Designing an antibody against a YkoF domain protein

The target is a thiamin/hydroxymethyl pyrimidine-binding YkoF putative domain-containing protein from Bacillota.

Target sequence: MALLTAEVSLYPQKTTNASRIISDSLESLNRYNLQTNVGPISTMLQGTEEEVWAGLKALFDRAREKSEVSMVVTISNAAG

Starting antibody Fv, numbered sequentially along each chain: VH: EVKLQESGPSLVKPSQTLSLTCSVTGDVKQFKGWSWIRQFPGNRLEYMGFVSIKGSAEYNPSLKSRISITRDTSKNQYYLDLNSVTTEDTAVYYCANASLDYWGQGTTVTVSS VL: DIELTQSPATLSVTPGNSVSISCRASQSYDDEVLAKFFFWYQQKSHESPRLLIKYISKLESGIPSRFSGSGSGTDFTLSINSVETEDLAVYFCQQYSPDPVTFGGGTKLEIK

Here is the predicted structure of the unmutated complex.
């Protein structure tokens, strides 16, 4: 029942395809039991800690296959 | 609550394409994708693949040359097409959400002449 | 592909006794986060599978506390303490890894 919320921003580096890399990487979240809200600057994830950590790792792993990447995450266990 | 219901033919001839529909009703907005799983005689389960609501699909490599999973989000319907079936494709076919915590009741498909 | 081997294939038990079902993965992941994505399902006759245990050891909502899961690495266990007649079913382990999802072969629990 414990939920985590993560706000994540993904920054592909040294590429002309950043937008596509971000979009493709976000698709990796679809197999997890997560609520996601894609915003203009960042994406919000909410789910159990297992799902949130797995989603964050999947997001980074997918992106780093395509480019050097920086990922900024804020994580909270506060009830929304 | 979400409910999943498989539909399609119960008998398919070898070499034909098996086509099934998963209809999803209820509170569907929290789900980002849907999966197909089949269960062979003798209970063995095989994950087949999934499709996201955006249409991106991922397939079990053992099936990737024969399988297509697609969707019509306006109808909340998700489709399995399995080409070139043989008697080894006889199974109960289930749809489920992508994380496999909600399953349909399953539909039995027999591949026979 | 990760192959999951369940043992035993069939278990027969008197109500009130406890049982354990073993599931062994052919390899473990080098990824501590995804290694936790190990699940157990119950399937009663003429029903679809029902999720019992998620993330190795966490009970799904509505599942009786007599069910528990444990394990790490390649070795995982479903335990049922004080088996009840309603527990007659086939039990499956499942791993969720990047590619592909696999299931164990099932363990049939029979009630004497």
């Amino acid at each position: 029942m414990a939920l985590l919320t993560a706000e994540v921003s993904l920054y592909p580096q040294k590429t002309t395809n950043a937008s596509r890399i971000i979009s493709d990487s976000l698709e990796s979240l679809n197999r997890y039991n997560l609520q996601t809200n894609v915003g203009p600057i960042s994406t919000m994830l909410q789910g159990t800690e297992e799902e949130v950590w797995a989603g964050l790792k999947a997001l980074f792993d997918r992106a780093r296959e395509k480019s050097e990447v920086s990922m900024v995450v804020t994580i909270s266990n506060a009830a929304g | 609550e979400v409910k999943l219901q498989e539909s399609g033919p119960s008998l398919v001839k070898p070499s034909q394409t098996l086509s099934l529909t998963c209809s999803v009703t209820g509170d569907v907005k929290q789900f980002k994708g849907w999966s197909w799983i089949r269960q062979f005689p003798g209970n063995r389960l095989e994950y087949m693949g999934f499709v996201s609501i955006k249409g991106s699909a991922e397939y079990n490599p053992s099936l990737k040359s024969r399988i297509s999973i697609t969707r019509d989000t306006s109808k909340n319907q998700y489709y399995l097409d399995l080409n070139s079936v043989t008697t080894e494709d006889t199974a109960v076919y289930y749809c489920a959400n992508a994380s496999l915590d909600y399953w349909g009741q399953g539909t039995t498909v027999t591949v026979s002449s | 592909d990760i192959e999951l081997t369940q043992s035993p294939a069939t278990l027969s038990v008197t109500p009130g006794n406890s049982v354990s079902i073993s599931c062994r993965a052919s390899q473990s992941y080098d990824d501590e986060v995804l290694a936790k994505f190990f699940f157990w399902y119950q399937q009663k006759s003429h029903e679809s599978p029902r999720l019992l245990i998620k993330y190795i050891s966490k009970l799904e909502s509505g599942i009786p506390s007599r069910f528990s899961g444990s394990g790490s690495g390649t070795d995982f266990t479903l335990s049922i303490n004080s088996v009840e007649t309603e527990d007659l079913a086939v039990y499956f382990c499942q791993q969720y890894s990047p590619d592909p999802v696999t299931f164990g072969g099932g363990t049939k629990l029979e009630i004497k």

All structures and binding outcomes here come from computation, and none has been measured.

Step 1 places heavy-chain S56Y and light-chain L34F in the starting design, which favorably shifts predicted binding. In CDR-H2, the serine only grazed target E27, whereas the tyrosine lies against target D24, E27 and S28 and hydrogen-bonds to target R62. In CDR-L1, the phenylalanine trades leucine's contact with target Y32 for the helical patch of A54, K57 and A58, where small alanines plausibly leave room for a ring. Heavy-chain K54 loses its salt bridge to target E27, but the larger side chains seem to compensate. This variant becomes the reference, the best design so far, on which the next replacements are made.

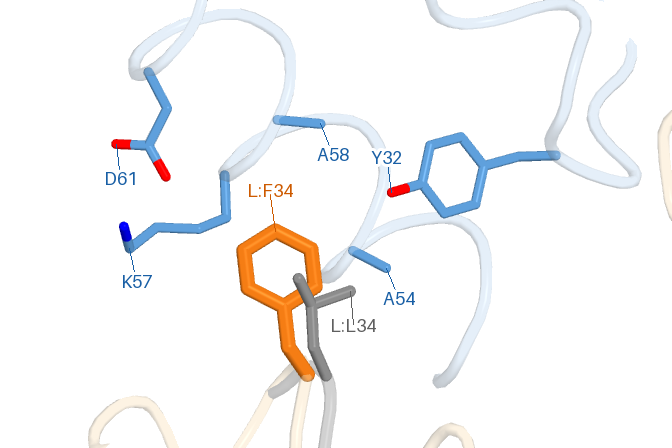
Light-chain L34F near target Y32, A54, K57 and A58, with the old side chain gray, the new one orange and target residues blue. Dashes in these pictures mark polar contacts in a single prediction; some don't hold up in repeat predictions, and the text doesn't count them.

Step 2 tries heavy-chain F50V with light-chain P98V and D99Q. In silico, affinity declines relative to the reference. Heavy-chain F50 rested against target N30 and R31, and the short valine reaches neither. The two CDR-L3 positions had only glancing contacts to lose, although neighboring light-chain S97 gives up a backbone hydrogen bond to target R31. The missing ring is a likely cause, and the reference stays.

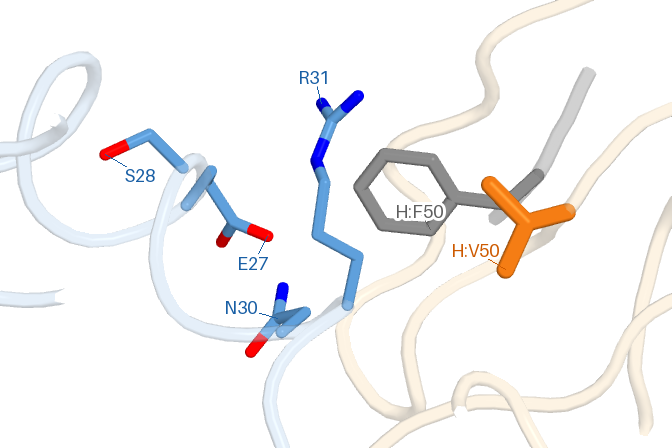
Heavy-chain F50V beside target E27, N30 and R31.

In step 3, heavy-chain F50V comes with light-chain D31N and F37V, and modelled binding is weaker than that of the reference. Light-chain F37 spanned target Y32, E50, E51 and A54, while valine just brushes Y32 and A54. The neutral asparagine loses the aspartate's salt bridge to target K57, and heavy-chain V50 hardly reaches target R31. New salt bridges from light-chain D99 to target R31 and R62 apparently cannot make up for these losses, so the replacements are dropped.

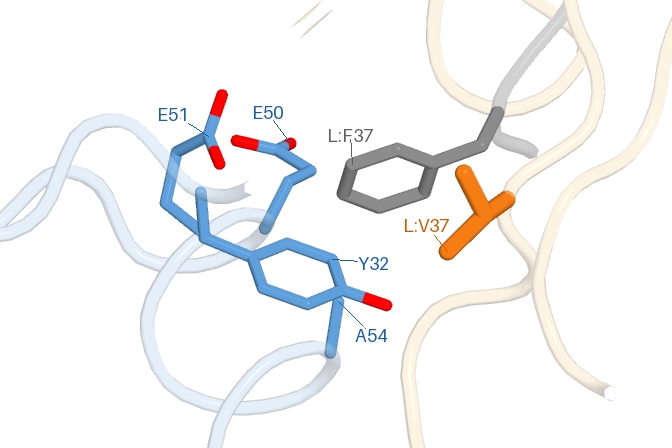
Light-chain F37V with target Y32, E50, E51 and A54.

Step 4 brings heavy-chain K32Q and S52T, and predicted binding goes up. The direct contacts do not explain why: both positions still touch target N30, and threonine keeps serine's hydrogen bond to target E27. The gain may lie in CDR-L3, where light-chain D99 forms salt bridges to target R31 and R62, and a backbone hydrogen bond to R31 passes from light-chain S97 to Y96. Both replacements enter the reference.

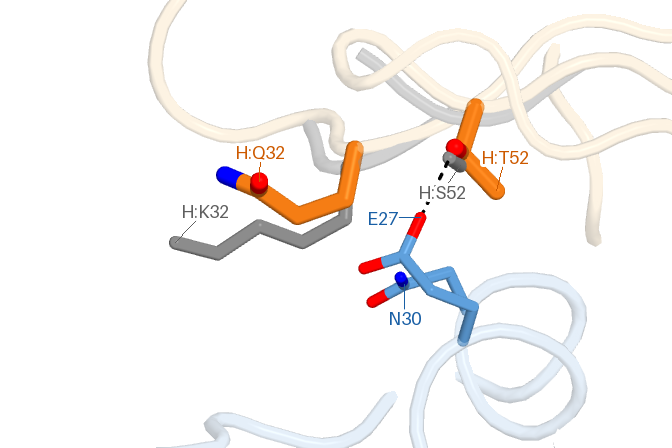
Heavy-chain S52T and K32Q near target E27 and N30.

Step 5 puts heavy-chain T52H and light-chain F34L into the reference, with a large unfavorable shift in predicted binding. The bulkier histidine still meets target N30 but loses the hydrogen bond to E27. Leucine returns to target Y32 and keeps A54, leaving K57 and A58 behind. The whole antibody also settles differently, so the cost may extend beyond these two sites. Neither replacement is kept.

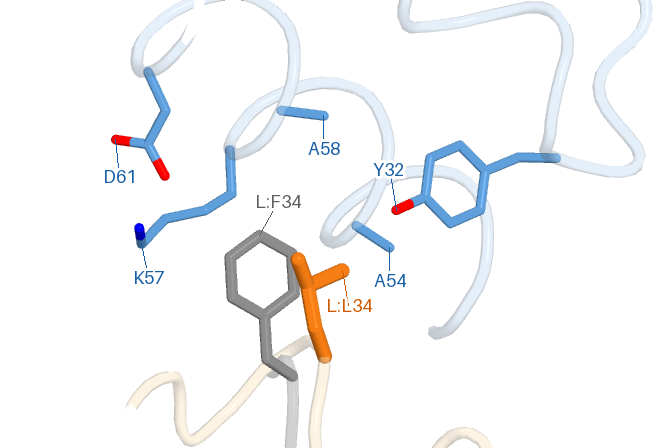
Light-chain F34L among target Y32, A54, K57 and A58.

Step 6 combines heavy-chain D101S with light-chain D31T and K36R. Computed affinity falls far below the reference. The CDR-H3 aspartate had hydrogen-bonded to target N33, the CDR-L1 aspartate had paired with target K57, and the lysine had skimmed target E50. None of the new residues holds a steady contact. Light-chain V33 and F34 also slip off target A54, suggesting that CDR-L1 loosens more broadly. The reference is unchanged.

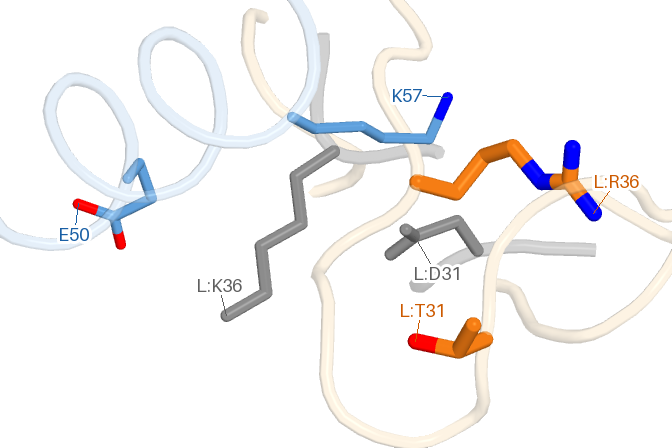
Light-chain D31T and K36R with target E50 and K57.

Step 7 assesses light-chain Y55F and Y96W, and expected binding is weaker than that of the reference. In CDR-L2, phenylalanine still lies against target E50 and E51 but lacks the hydroxyl that bonded to E51. In CDR-L3, tryptophan keeps the packing on target R31 and Y32 but loses tyrosine's hydrogen bond to the R31 backbone. With packing preserved, the lost polar contacts are the likeliest explanation. Both tyrosines stay.

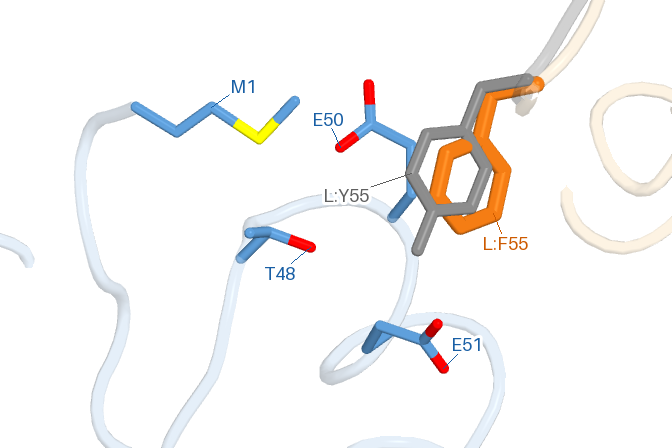
Light-chain Y55F beside target T48, E50 and E51.

Step 8 introduces heavy-chain A98H with light-chain V33I and I56L, and predicted binding rises. The CDR-H3 alanine simply touched target R31, while histidine adds hydrogen bonds to the backbone of target N30 and R31. Isoleucine extends valine's contact with target W53 and A54 to K57, and light-chain position 56 has no steady contact either way. Heavy-chain Q32 moves from target N30 to L34 and Q35, and heavy-chain T52 loses its bond to target E27. The new backbone bonds and added packing probably outweigh that loss, and all three replacements join the reference.

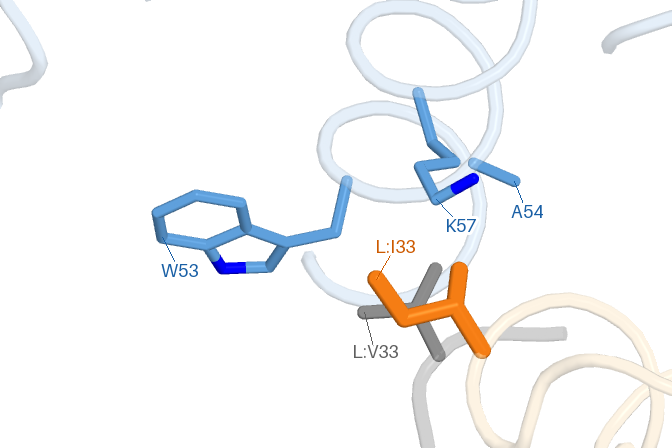
Light-chain V33I against target W53, A54 and K57.

Step 9, light-chain D30E with S97T, leaves predicted binding about where it was. Neither acid at position 30 engages the target steadily, and threonine, like serine, only brushes target R31 and Y32. These conservative changes at marginal positions seem to matter little, and the reference is retained.

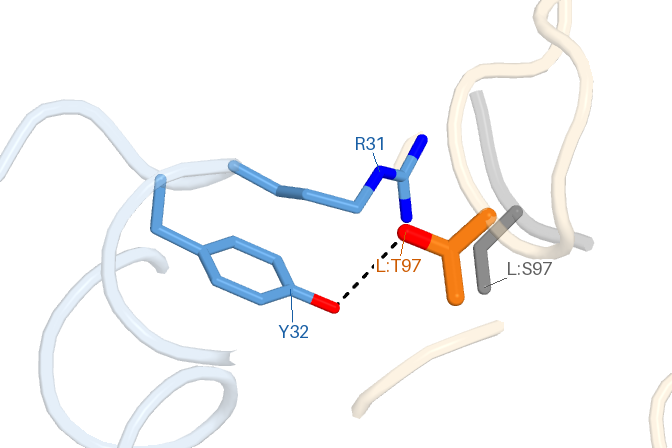
Light-chain S97T near target R31 and Y32.

Step 10 pairs heavy-chain T52I with light-chain Y55W and K58R. In silico, affinity drops steeply from the reference. Isoleucine touches target N30 as threonine did. Tryptophan covers target E50 and E51 without the hydrogen bond to E51, and arginine keeps lysine's salt bridge to E50 but not its packing. Light-chain Y96 also loses a backbone bond to target R31. These modest changes only partly explain so large a drop, and the variant is set aside.

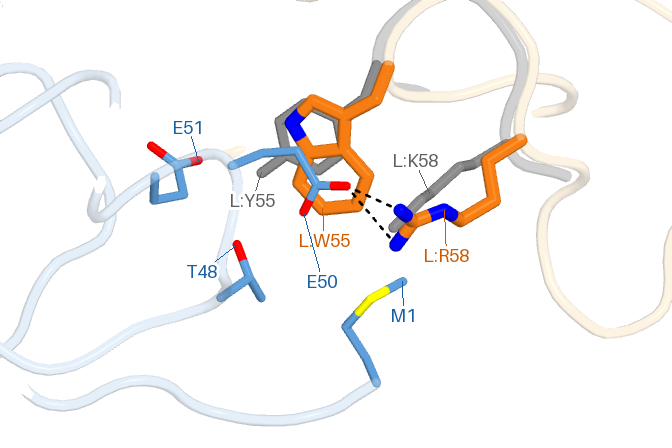
Light-chain Y55W and K58R with target T48, E50 and E51.

The step 11 variant carries heavy-chain H98N and light-chain Y55L, and its modelled binding is much weaker than that of the reference. Asparagine can form hydrogen bonds, yet here it only grazes target N30, losing histidine's backbone bonds and its packing on target R31. Leucine retains target E50 but loses E51 altogether. Both sites appear to need reach as well as a polar group, so histidine and tyrosine remain.

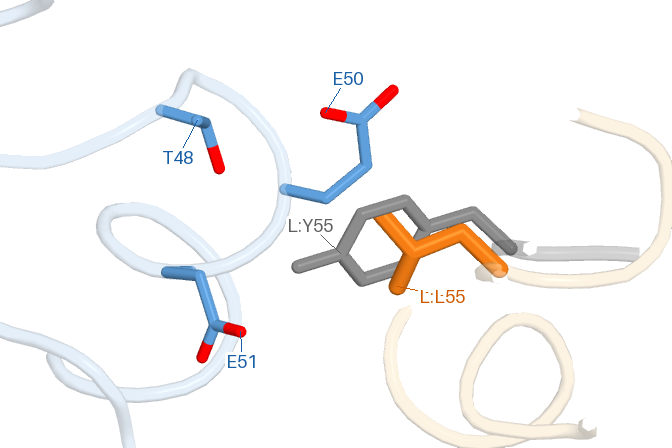
Light-chain Y55L near target T48, E50 and E51.

Step 12 makes light-chain F34V, Y55P and D99E, and predicted binding goes down sharply. The complex can no longer be modelled reliably, so the new contacts are unknown. The old residues met target A54, K57 and A58, target E50 and E51, and target R31, respectively. Removing two rings while adding a backbone-constraining proline could be too disruptive, but that is conjecture. The reference holds.

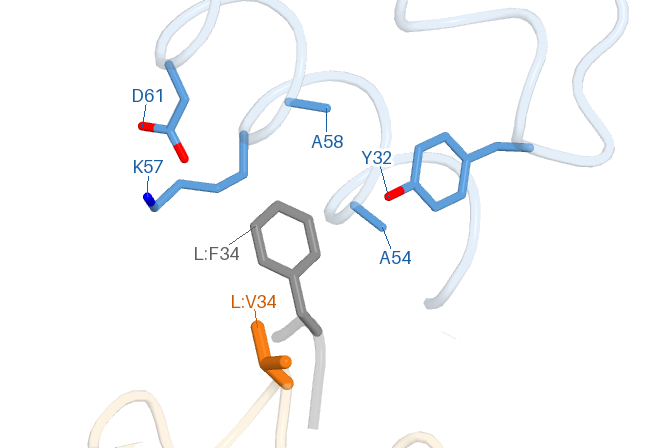
Light-chain F34V, with the variant laid onto the earlier design's pose, near target Y32, A54, K57 and A58.

Step 13 places heavy-chain Y56L and light-chain Y96D in the reference, which shifts predicted binding unfavorably. Heavy-chain Y56 had by now settled against target E27 and N30, and leucine scarcely reaches N30. The aspartate gains a salt bridge to target R31 but gives up tyrosine's packing on R31 and Y32. A charge pair seems a poor exchange for the surface lost at both sites, and neither replacement is carried forward.

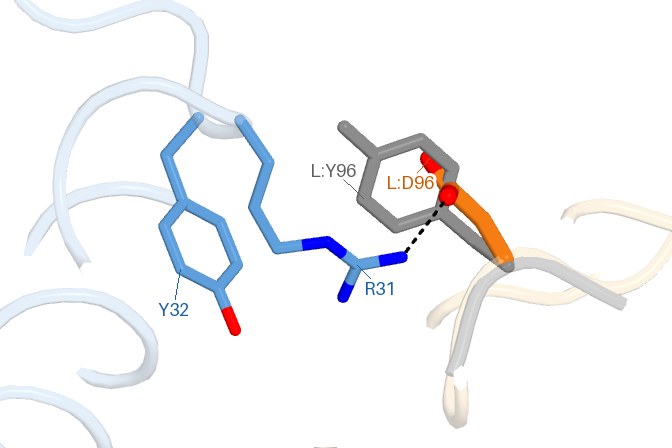
Light-chain Y96D beside target R31 and Y32.

Step 14 combines heavy-chain E58W with light-chain Y96L and P100S. Computed affinity improves over the reference. The glutamate had only fleeting contact with target R31, whereas tryptophan packs against it, a pairing that suits arginine's long, flat-ended side chain. Leucine loses tyrosine's hydrogen bonds but keeps its packing on target R31 and Y32, and light-chain P98 now supplies a backbone bond to R31. Serine adds just a glancing touch on R31. Tryptophan may drive the gain, though it is not tested alone. This variant becomes the reference.

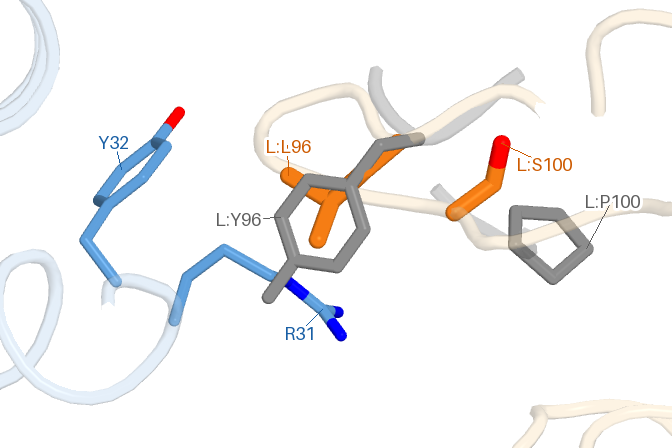
Light-chain Y96L and P100S near target R31 and Y32.

Step 15 assesses heavy-chain F50L and S99L with light-chain S97V, and expected binding is far weaker than that of the reference. Leucine at heavy-chain 50 loses target R31 and barely meets N30, echoing the valine variants. Heavy-chain position 99 still touches target N33, and light-chain V97 gains a backbone bond to target R31. However, heavy-chain H98 loses its bond to the target N30 backbone, and light-chain L96 comes off target R31. The ring at heavy-chain 50 may help organize this whole cluster, and the reference stands.

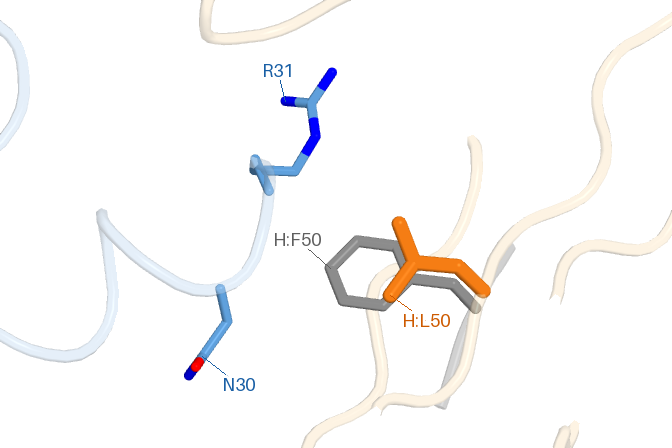
Heavy-chain F50L with target N30 and R31.

The best design overall is the step 14 variant, predicted to bind far better than the start and with a confidently modelled interface. It carries heavy-chain K32Q, S52T, S56Y, E58W and A98H, and light-chain V33I, L34F, I56L, Y96L and P100S.

Final sequence: VH: EVKLQESGPSLVKPSQTLSLTCSVTGDVKQFQGWSWIRQFPGNRLEYMGFVTIKGYAWYNPSLKSRISITRDTSKNQYYLDLNSVTTEDTAVYYCANHSLDYWGQGTTVTVSS VL: DIELTQSPATLSVTPGNSVSISCRASQSYDDEIFAKFFFWYQQKSHESPRLLIKYLSKLESGIPSRFSGSGSGTDFTLSINSVETEDLAVYFCQQLSPDSVTFGGGTKLEIK

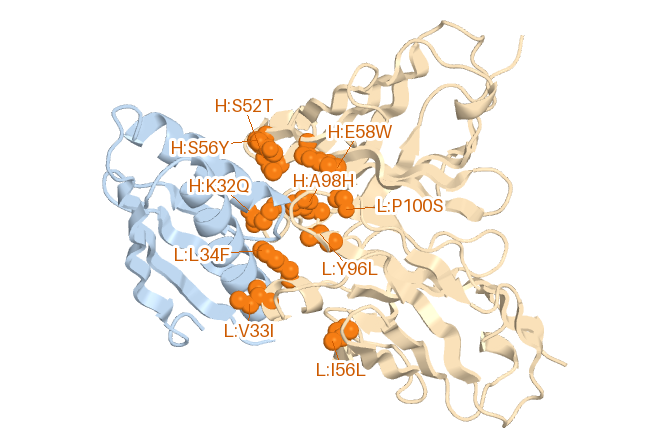
The final complex, with the target pale blue, the antibody pale orange and the side chains that differ from the start shown as orange spheres.

The predictions favor a binder that surrounds target N30, R31 and Y32 with large side chains: aromatics at heavy-chain 50, 56 and 58, a histidine at heavy-chain 98 that reaches the target backbone, and a residue that maintains packing at light-chain 96, where leucine serves. Nearby, heavy-chain 52 appears to suit a small hydroxyl-bearing residue.

Along the target helix from E50 to A58, the predictions favor hydrophobic packing from light-chain I33, F34 and F37, together with matched polar groups: light-chain D31 for target K57, light-chain K58 for target E50, and the hydroxyl of light-chain Y55 for target E51. Since replacements always came in groups, these individual preferences are inferences. On that evidence, the models argue against shrinking the rings at heavy-chain 50 and 56 or light-chain 34 and 37, removing the charge at light-chain 31, replacing light-chain Y55 or heavy-chain H98, and trading broad packing for a single salt bridge.